The target was the bacterial bleomycin resistance protein: MTKITFNHVIPQFRIFDVDKAKEFYLKFLGFELKWEYRSDEAGPVYMEVSKADFSIHLTENHGDCCPGSSVFIWMNGIDNYYQEISCRDYPFMNPQIEDASWGARLMIVIDPFGNKIMFNESTDK

The starting antibody Fv, numbered sequentially along each chain, was: VH: QVQLQQSGPELVRPGVSVKISCKGSGYDFRYNNIHWVKQSHAESLEWIGVINSFNDKTNYNQKFKDKATMTVDISSSTAYLELARLTSEDSAIYYCARLSVFTNVLAYWGQGTLVTVSS VL: DIVMTQTPKFLLVSAGDKVTITCKASQSVFLPLTWYQQKPGQSPKLLIYYTFNRAAGVPDRFTGSGYGTDFTFTISTVQAEDLAVYFCQQSFYRPLTFGGGTKVEIK

Co-folded model of the target and the binder:
């Protein structure tokens, strides 16, 4: 019997404009486009973007997920990532870092479609 | 308990400059962006620009690029807006504001600084 | 610059009435559309962010809807303390731009 293991979790985010999604995730957040699928030129896009060990699927397909999803992620290097984002000259609102009551330094980004990523760095040593 | 406290009202003659302050408290001022907004009358709000406290990077509304200068002083947790060569059209209330981490929109506003330019 | 056309400019209503305010953007601003309340002598107060999310402590009589270019703000049963000027604001494009405001008065 094969032991049950769960390896990776990839959140799916609903998007409504591919160019604006690419501007937000690739240029503003610094994610890398891994692949993009479209069954025909007018069809919905499904794509994977990633940064380090974190991958997200962005979908135009109705029914894959609801808009306004949220992901909580633990990370290291939140100050460096804040600096990386803050040096970029894009129209998106630059995030804040604040202390959270659950023992983390917190930075939240919200994409044009209402999807959130909650970047958390533990204050534990 | 995030608070933005602005300097008091200014009554000035045309042609001088004024510098408005905005002191932040209750949070780490290094990791924030301060926005400035002009209110000429009850129904006229205009975004002046934003300054990042961490790296001093600014983005100005083009309308205000030759009028306004934004700076920050991390050691005093204070942002500044300097308005040059004032005219009667610069008479307004000037607000500083910052994002809430949870909303990613301007949620914390200073009390406003009234600038009156009179002959 | 994105022009936010806000209507009506003025409403005189009775307590308990429904108030509806609209904002039309000159081009799509997607979802980051904010509604502020400004009472006399006060700074703007955040009510609604990202079109339909109420800020903490905002009563459920305040709602927002829309997407892209057409946005609606509603007070389901207006109360005396709701006397204020209401503004929409888009934050998708620079410069950030505000609607012209709607003054709500209670008779």
């Amino acid at each position: 019997m094969t032991k049950i293991t769960f390896n990776h979790v990839i959140p799916q985010f609903r998007i409504f404009d591919v160019d604006k999604a690419k501007e937000f995730y690739l240029k503003f957040l610094g994610f890398e486009l891994k692949w993009e699928y479209r069954s025909d030129e007018a069809g919905p896009v499904y794509m994977e973007v990633s940064k380090a060990d974190f991958s997200i699927h962005l979908t135009e397909n109705h029914g894959d997920c609801c808009p306004g999803s949220s992901v909580f992620i633990w990370m290291n290097g939140i100050d460096n990532y804040y600096q990386e984002i803050s040096c970029r000259d894009y129209p998106f609102m630059n995030p804040q870092i604040e202390d959270a009551s659950w023992g983390a330094r917190l930075m939240i980004v919200i994409d044009p479609f209402g999807n959130k990523i909650m970047f958390n760095e533990s204050t534990d040593k | 308990q995030v608070q933005l406290q602005q300097s008091g009202p200014e009554l000035v003659r045309p042609g001088v400059s004024v510098k408005i302050s905005c002191k932040g408290s209750g949070y780490d001022f290094r990791y924030n962006n301060i926005h400035w907004v002009k209110q000429s009358h009850a129904e006229s709000l205009e975004w002046i620009g934003v300054i990042n406290s961490f790296n001093d990077k600014t983005n100005y509304n083009q309308k205000f690029k030759d009028k306004a200068t934004m700076t920050v002083d991390i050691s005093s947790s204070t942002a500044y807006l300097e308005l040059a060569r004032l005219t009667s059209e610069d008479s307004a209330i000037y607000y500083c504001a910052r994002l809430s981490v949870f909303t990613n929109v301007l949620a914390y506003w200073g009390q406003g600084t009234l600038v009156t330019v009179s002959s | 610059d994105i022009v936010m056309t806000q209507t009506p400019k003025f409403l005189l209503v009775s307590a308990g009435d429904k108030v509806t305010i609209t904002c039309k953007a000159s081009q799509s601003v997607f979802l980051p559309l904010t509604w502020y309340q400004q009472k006399p002598g006060q700074s703007p107060k955040l009510l609604i962010y990202y079109t339909f999310n109420r800020a903490a402590g905002v009563p459920d009589r305040f709602t927002g809807s829309g997407y892209g270019t057409d946005f609606t703000f509603t007070i389901s049963t207006v109360q005396a303390e709701d006397l204020a000027v209401y503004f929409c604001q888009q934050s998708f494009y620079r410069p950030l731009t505000f609607g012209g405001g709607t003054k709500v008065e209670i008779k």

Every structure and binding outcome here came from computation, not experiment.

The first step combined heavy-chain K57M and L106D with light-chain L96T. K57, in CDR-H2, had hydrogen-bonded to the target's C87 backbone and rested against D89, while the two CDR3 leucines had little or no target contact. The predicted annotation for the trio was strongly affinity-reducing. No reliable pose emerged, so the cause was uncertain, although methionine could not have supplied lysine's hydrogen bond.

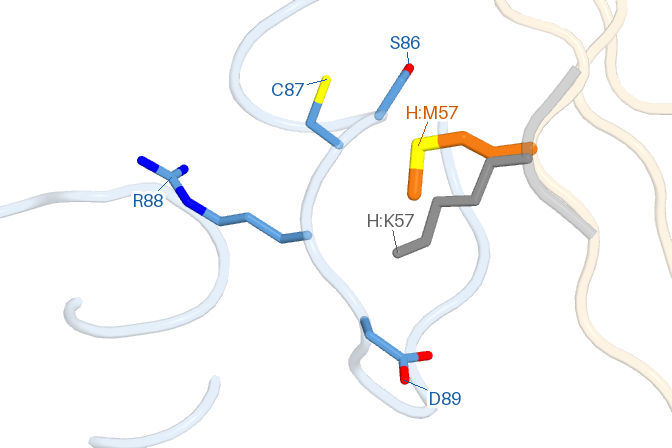
Heavy-chain K57M, overlaid on the earlier pose near target C87 and D89, with the old side chain gray, the new one orange and target residues blue. These views use one predicted model apiece and draw its polar contacts as dashes; some don't hold up in repeat predictions, and the text doesn't count them.

Next came heavy-chain R98K and V105L, both in CDR-H3. R98 had formed a salt bridge with target E98, and V105 had no lasting contact. The pair registered as no real change from the working design in predicted binding, and was not adopted. Lysine kept the bridge and hydrogen-bonded to target Q96, suggesting that either positive side chain could serve. L105 stayed off the target.

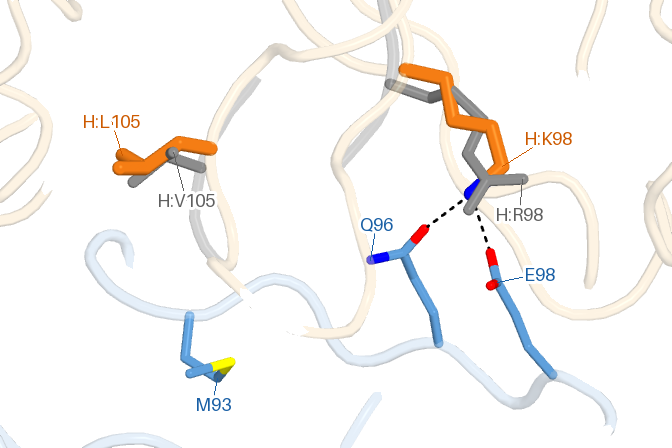
Heavy-chain R98K and V105L with target M93, Q96 and E98.

Heavy-chain Y31R was then paired with K57Y. Y31, in CDR-H1, had hydrogen-bonded to target D79 and packed against D79, Y82 and I97; K57 had contacted C87 and D89. With these replacements, predicted binding went down. R31 formed a salt bridge with D79 but also approached target R105, where repulsion may have offset the gain. Y57 traded the C87 bond for one to D89.

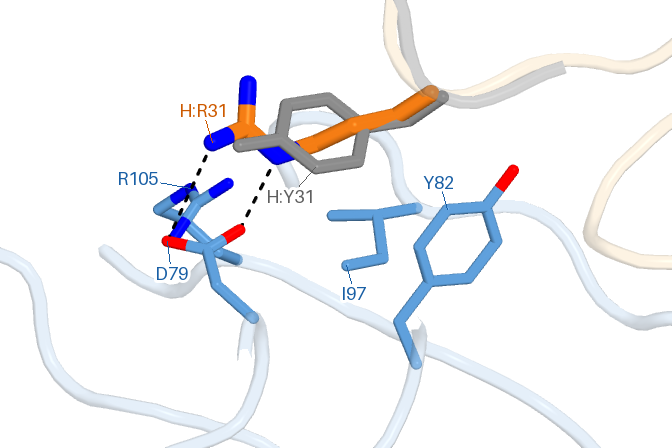
Heavy-chain Y31R among target D79, Y82, I97 and R105.

The following step made heavy-chain N33Y, K57D and R98D. N33, in CDR-H1, had a backbone hydrogen bond with target Q96, while K57 and R98 faced target D89 and E98. The computed verdict was a probable severe impairment. The complex could not be modelled with confidence, but placing negative charges opposite two acidic residues was a plausible cause.

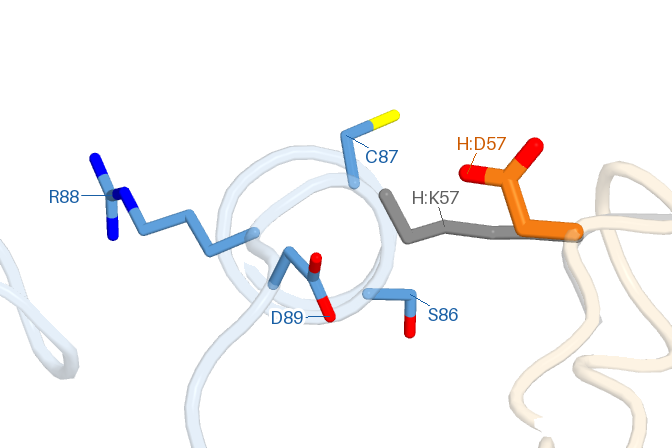
Heavy-chain K57D, overlaid on the earlier pose near target C87 and D89.

Heavy-chain Y31V, N33I and F102I followed. Y31 and N33 had engaged the target's D79, Y82, I97 and Q96, and F102, in CDR-H3, had lain against target W102, L106 and I108. This set was predicted to be affinity-reducing. V31 retained only Y82, I33 packed against N94 and Q96, and I102 merely grazed its patch. The smaller side chains probably could not cover what the two aromatic rings had.

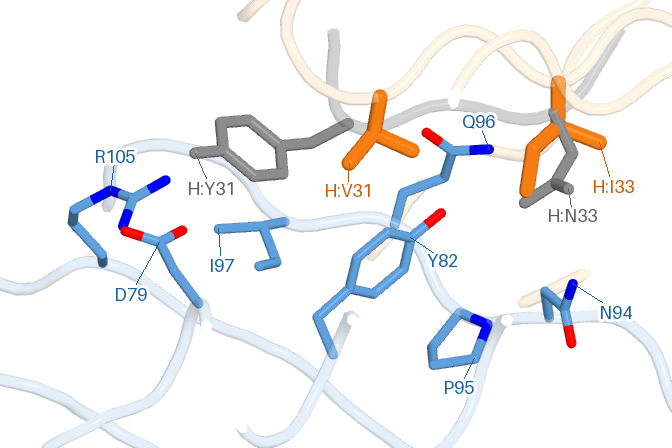
Heavy-chain Y31V and N33I with target D79, Y82, N94, Q96 and I97.

In CDR-L3, light-chain S91D was combined with R94N. S91 had touched target M93, while R94 had a salt bridge to D89, a hydrogen bond to the Y90 backbone and packing against P91. The result was a predicted regression from the working design. Both new residues made only glancing contact. Asparagine was likely too short to replace arginine's interactions, and aspartate a poor neighbor for methionine.

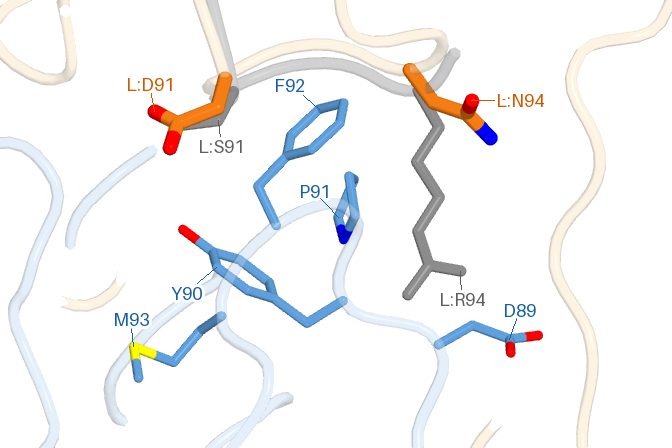
Light-chain R94N and S91D beside the target stretch from D89 to M93.

Light-chain L31M and L96Y came next. L31, in CDR-L1, had shared a backbone-to-backbone hydrogen bond with target P112, and L96 had only brushed M93. With this pair, predicted binding went up, and it became the working design. M31 kept the bond and added packing against target P112 and F113. Y96 settled against M93 and hydrogen-bonded to the P91 backbone. Both longer side chains seemed to reach underused surface, though their contributions could not be separated.

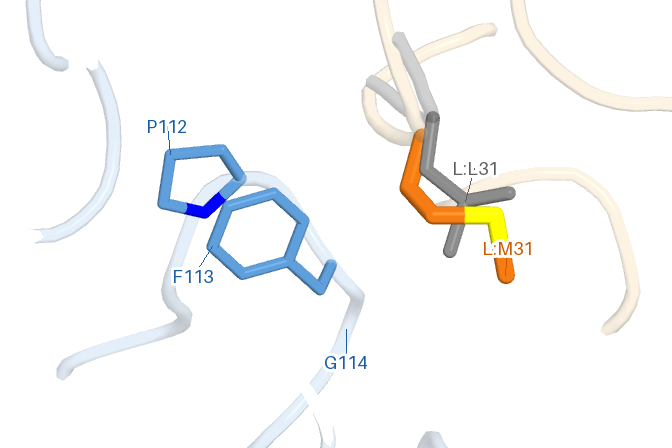
Light-chain L31M beside target P112, F113 and G114.

The next step made light-chain S91W and F92I. S91 by then scarcely reached target M93, while F92 packed against the target's K20, F92 and P112. The prediction was a probable wash, and the working design stood. W91 packed against M93, whereas I92 lost K20 but kept the other two contacts. Small gains and losses may have cancelled.

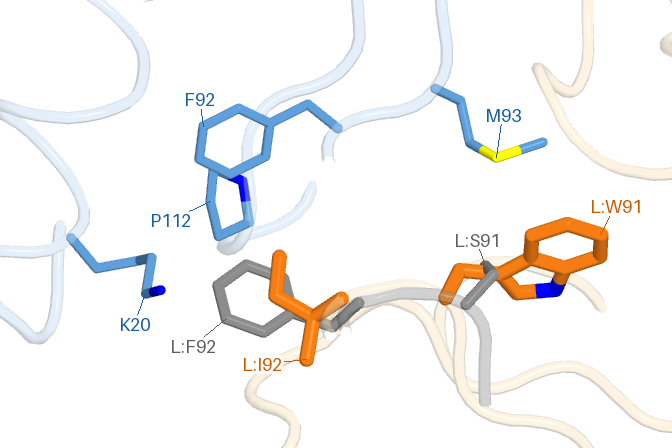
Light-chain F92I and S91W with target K20, F92, M93 and P112.

Heavy-chain Y31F was then joined to light-chain F30W. Y31 still hydrogen-bonded to target D79, and F30, in CDR-L1, lay against target D17, K20, P112 and F113. The pair was computed to be strongly affinity-reducing. F31 preserved the packing but lacked the hydroxyl for the D79 bond, and W30 retained only D17, perhaps because its larger ring fitted poorly. Either loss could have mattered.

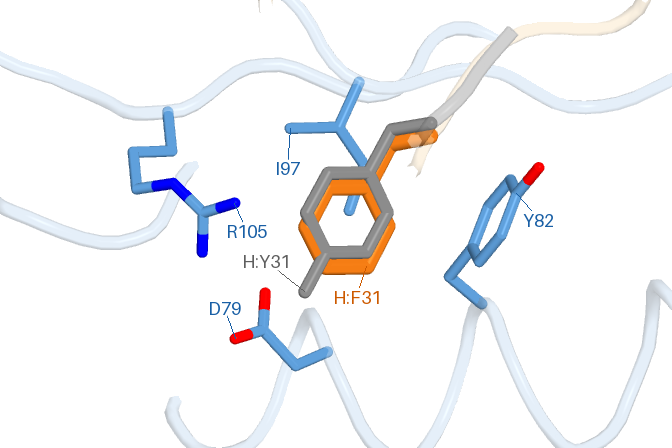
Heavy-chain Y31F among target D79, Y82, I97 and R105.

Heavy-chain F102Y and light-chain P32T were tried together. F102 had covered target W102, L106 and I108, while P32, in CDR-L1, had skimmed target P112. Predicted binding showed no real change from the working design, and neither replacement was kept. Both residues reproduced the old contacts, suggesting that the ring did the work at heavy-chain 102 and the hydroxyl added little.

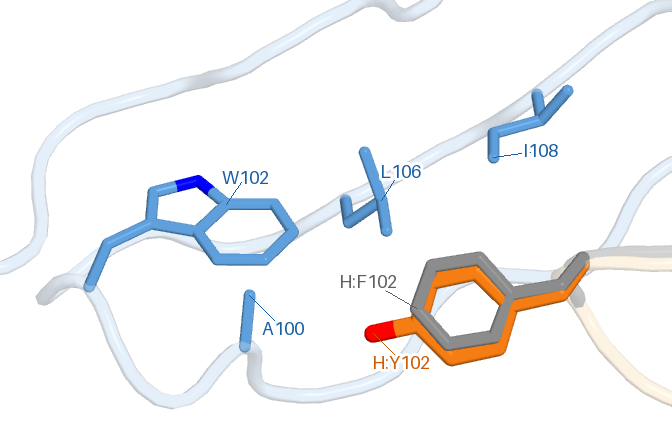
Heavy-chain F102Y against target W102, L106 and I108.

Heavy-chain V101N was next, with light-chain Y49D. V101, in CDR-H3, had packed against target E98 and L106, and the framework residue Y49 had lightly touched target K116. With these replacements, predicted binding fell sharply. No dependable pose was available to explain it, though a polar amide may have been ill suited to the surface around target L106.

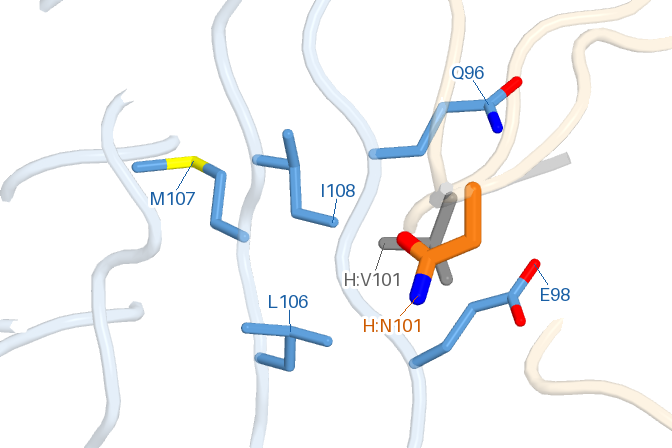
Heavy-chain V101N, overlaid on the earlier pose near target E98, L106 and I108.

Another step combined heavy-chain V101I and N104D with light-chain F30Y. V101 had touched target E98 and L106, N104 in the same loop had touched I110, and F30 had covered D17, K20, P112 and F113. The computed verdict was a probable large impairment. I101 added target I108 to its contacts, and D104 added M93. Y30 hydrogen-bonded to D17 but lost P112 and F113. Placing aspartate's charge against hydrophobic residues may have been costly, but no replacement was tested alone.

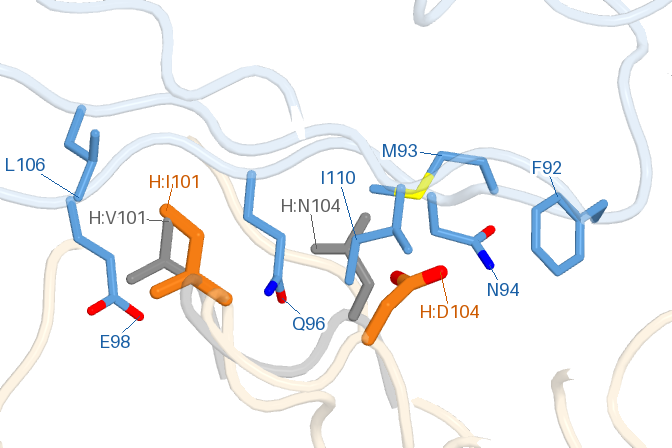
Heavy-chain V101I and N104D with target M93, E98, L106 and I110.

Light-chain F30Y was then paired with light-chain F92I. The two phenylalanines had both touched target K20 and P112, with one also reaching D17 and F113 and the other target F92. This pair was predicted to be affinity-enhancing and became the working design. Y30 hydrogen-bonded to D17 while keeping all the earlier packing, and I92 again gave up K20. The smaller isoleucine may have left room for tyrosine to settle. Each replacement had appeared before without a gain, so their companions seemed to matter.

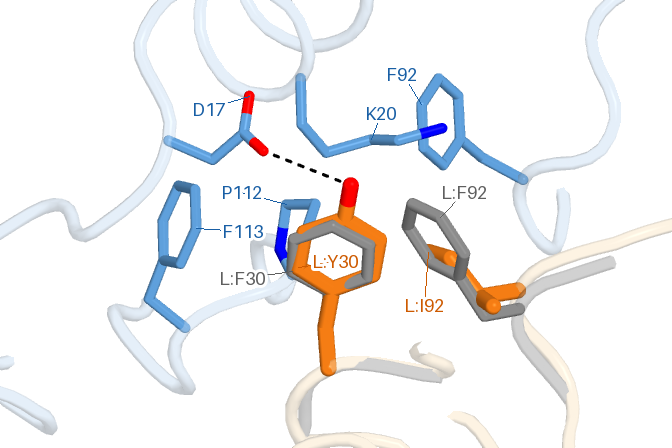
Light-chain F30Y and F92I with target D17, K20, F92, P112 and F113.

Heavy-chain L99I and F102W were then made with light-chain Y93D. L99, in CDR-H3, had touched target M93 and formed a backbone hydrogen bond with Q96, and F102 had covered target W102, L106 and I108. Y93, in CDR-L3, had only grazed target K20 and P91. The outcome was a predicted improvement on the working design, and all three were kept. The new tryptophan held the old contacts and also reached target M118, plausibly covering more hydrophobic surface. I99 packed against P95 and Q96, while D93 stayed peripheral. The gain could not be assigned to any one replacement.

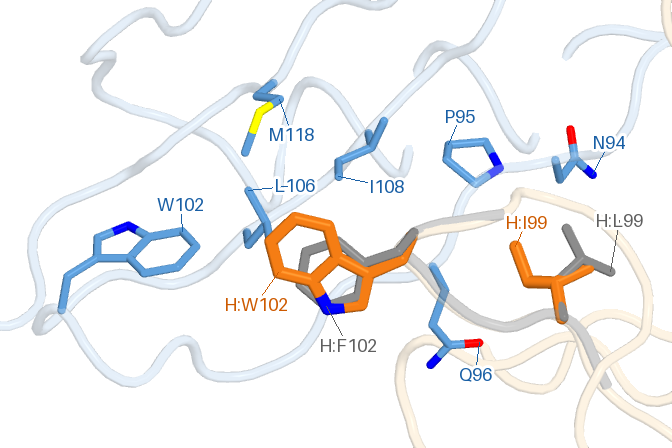
Heavy-chain F102W and L99I with target P95, Q96, W102, L106, I108 and M118.

That design was the best overall, with a confidently modelled interface and far better predicted binding than the start. It carried heavy-chain L99I and F102W and light-chain F30Y, L31M, F92I, Y93D and L96Y.

Its sequence was: VH: QVQLQQSGPELVRPGVSVKISCKGSGYDFRYNNIHWVKQSHAESLEWIGVINSFNDKTNYNQKFKDKATMTVDISSSTAYLELARLTSEDSAIYYCARISVWTNVLAYWGQGTLVTVSS VL: DIVMTQTPKFLLVSAGDKVTITCKASQSVYMPLTWYQQKPGQSPKLLIYYTFNRAAGVPDRFTGSGYGTDFTFTISTVQAEDLAVYFCQQSIDRPYTFGGGTKVEIK

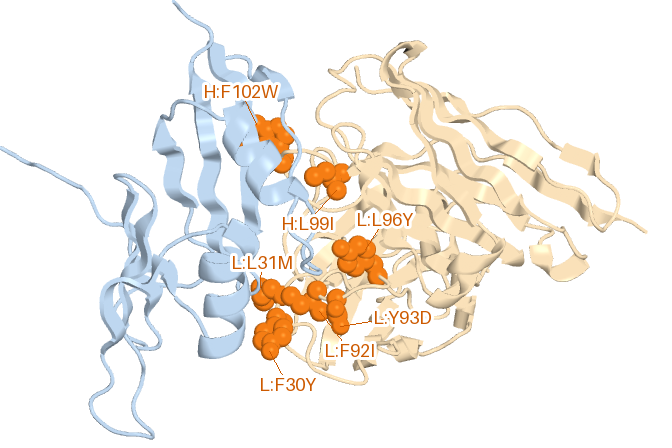
The final complex, with the target pale blue, the binder pale orange and the side chains that differ from the start as orange spheres.

For this target, the predictions favored broad hydrophobic coverage edged with well-placed polar groups. The patch at target W102, L106, I108 and M118 suited an aromatic residue at heavy-chain 102, tryptophan in the best design, with valine beside it at 101. The surface from target D17 and K20 to P112 and F113 suited light-chain Y30, M31 and I92 together. Tyrosines at heavy-chain 31 and light-chain 96 combined packing with hydrogen bonds, to target D79 and the P91 backbone respectively. Target E98 and D89 favored positive partners: arginine or lysine at heavy-chain 98, and arginine at light-chain 94.

The predictions disfavored combinations that put aspartate opposite those acidic residues or against target M93 and I110, brought positive charge near target R105, or shrank the aromatics at heavy-chain 31 and 102. Variants replacing heavy-chain K57 or V101, or putting tryptophan at light-chain 30, also fared worse. Because every step changed several residues, these preferences remained inferences from combinations.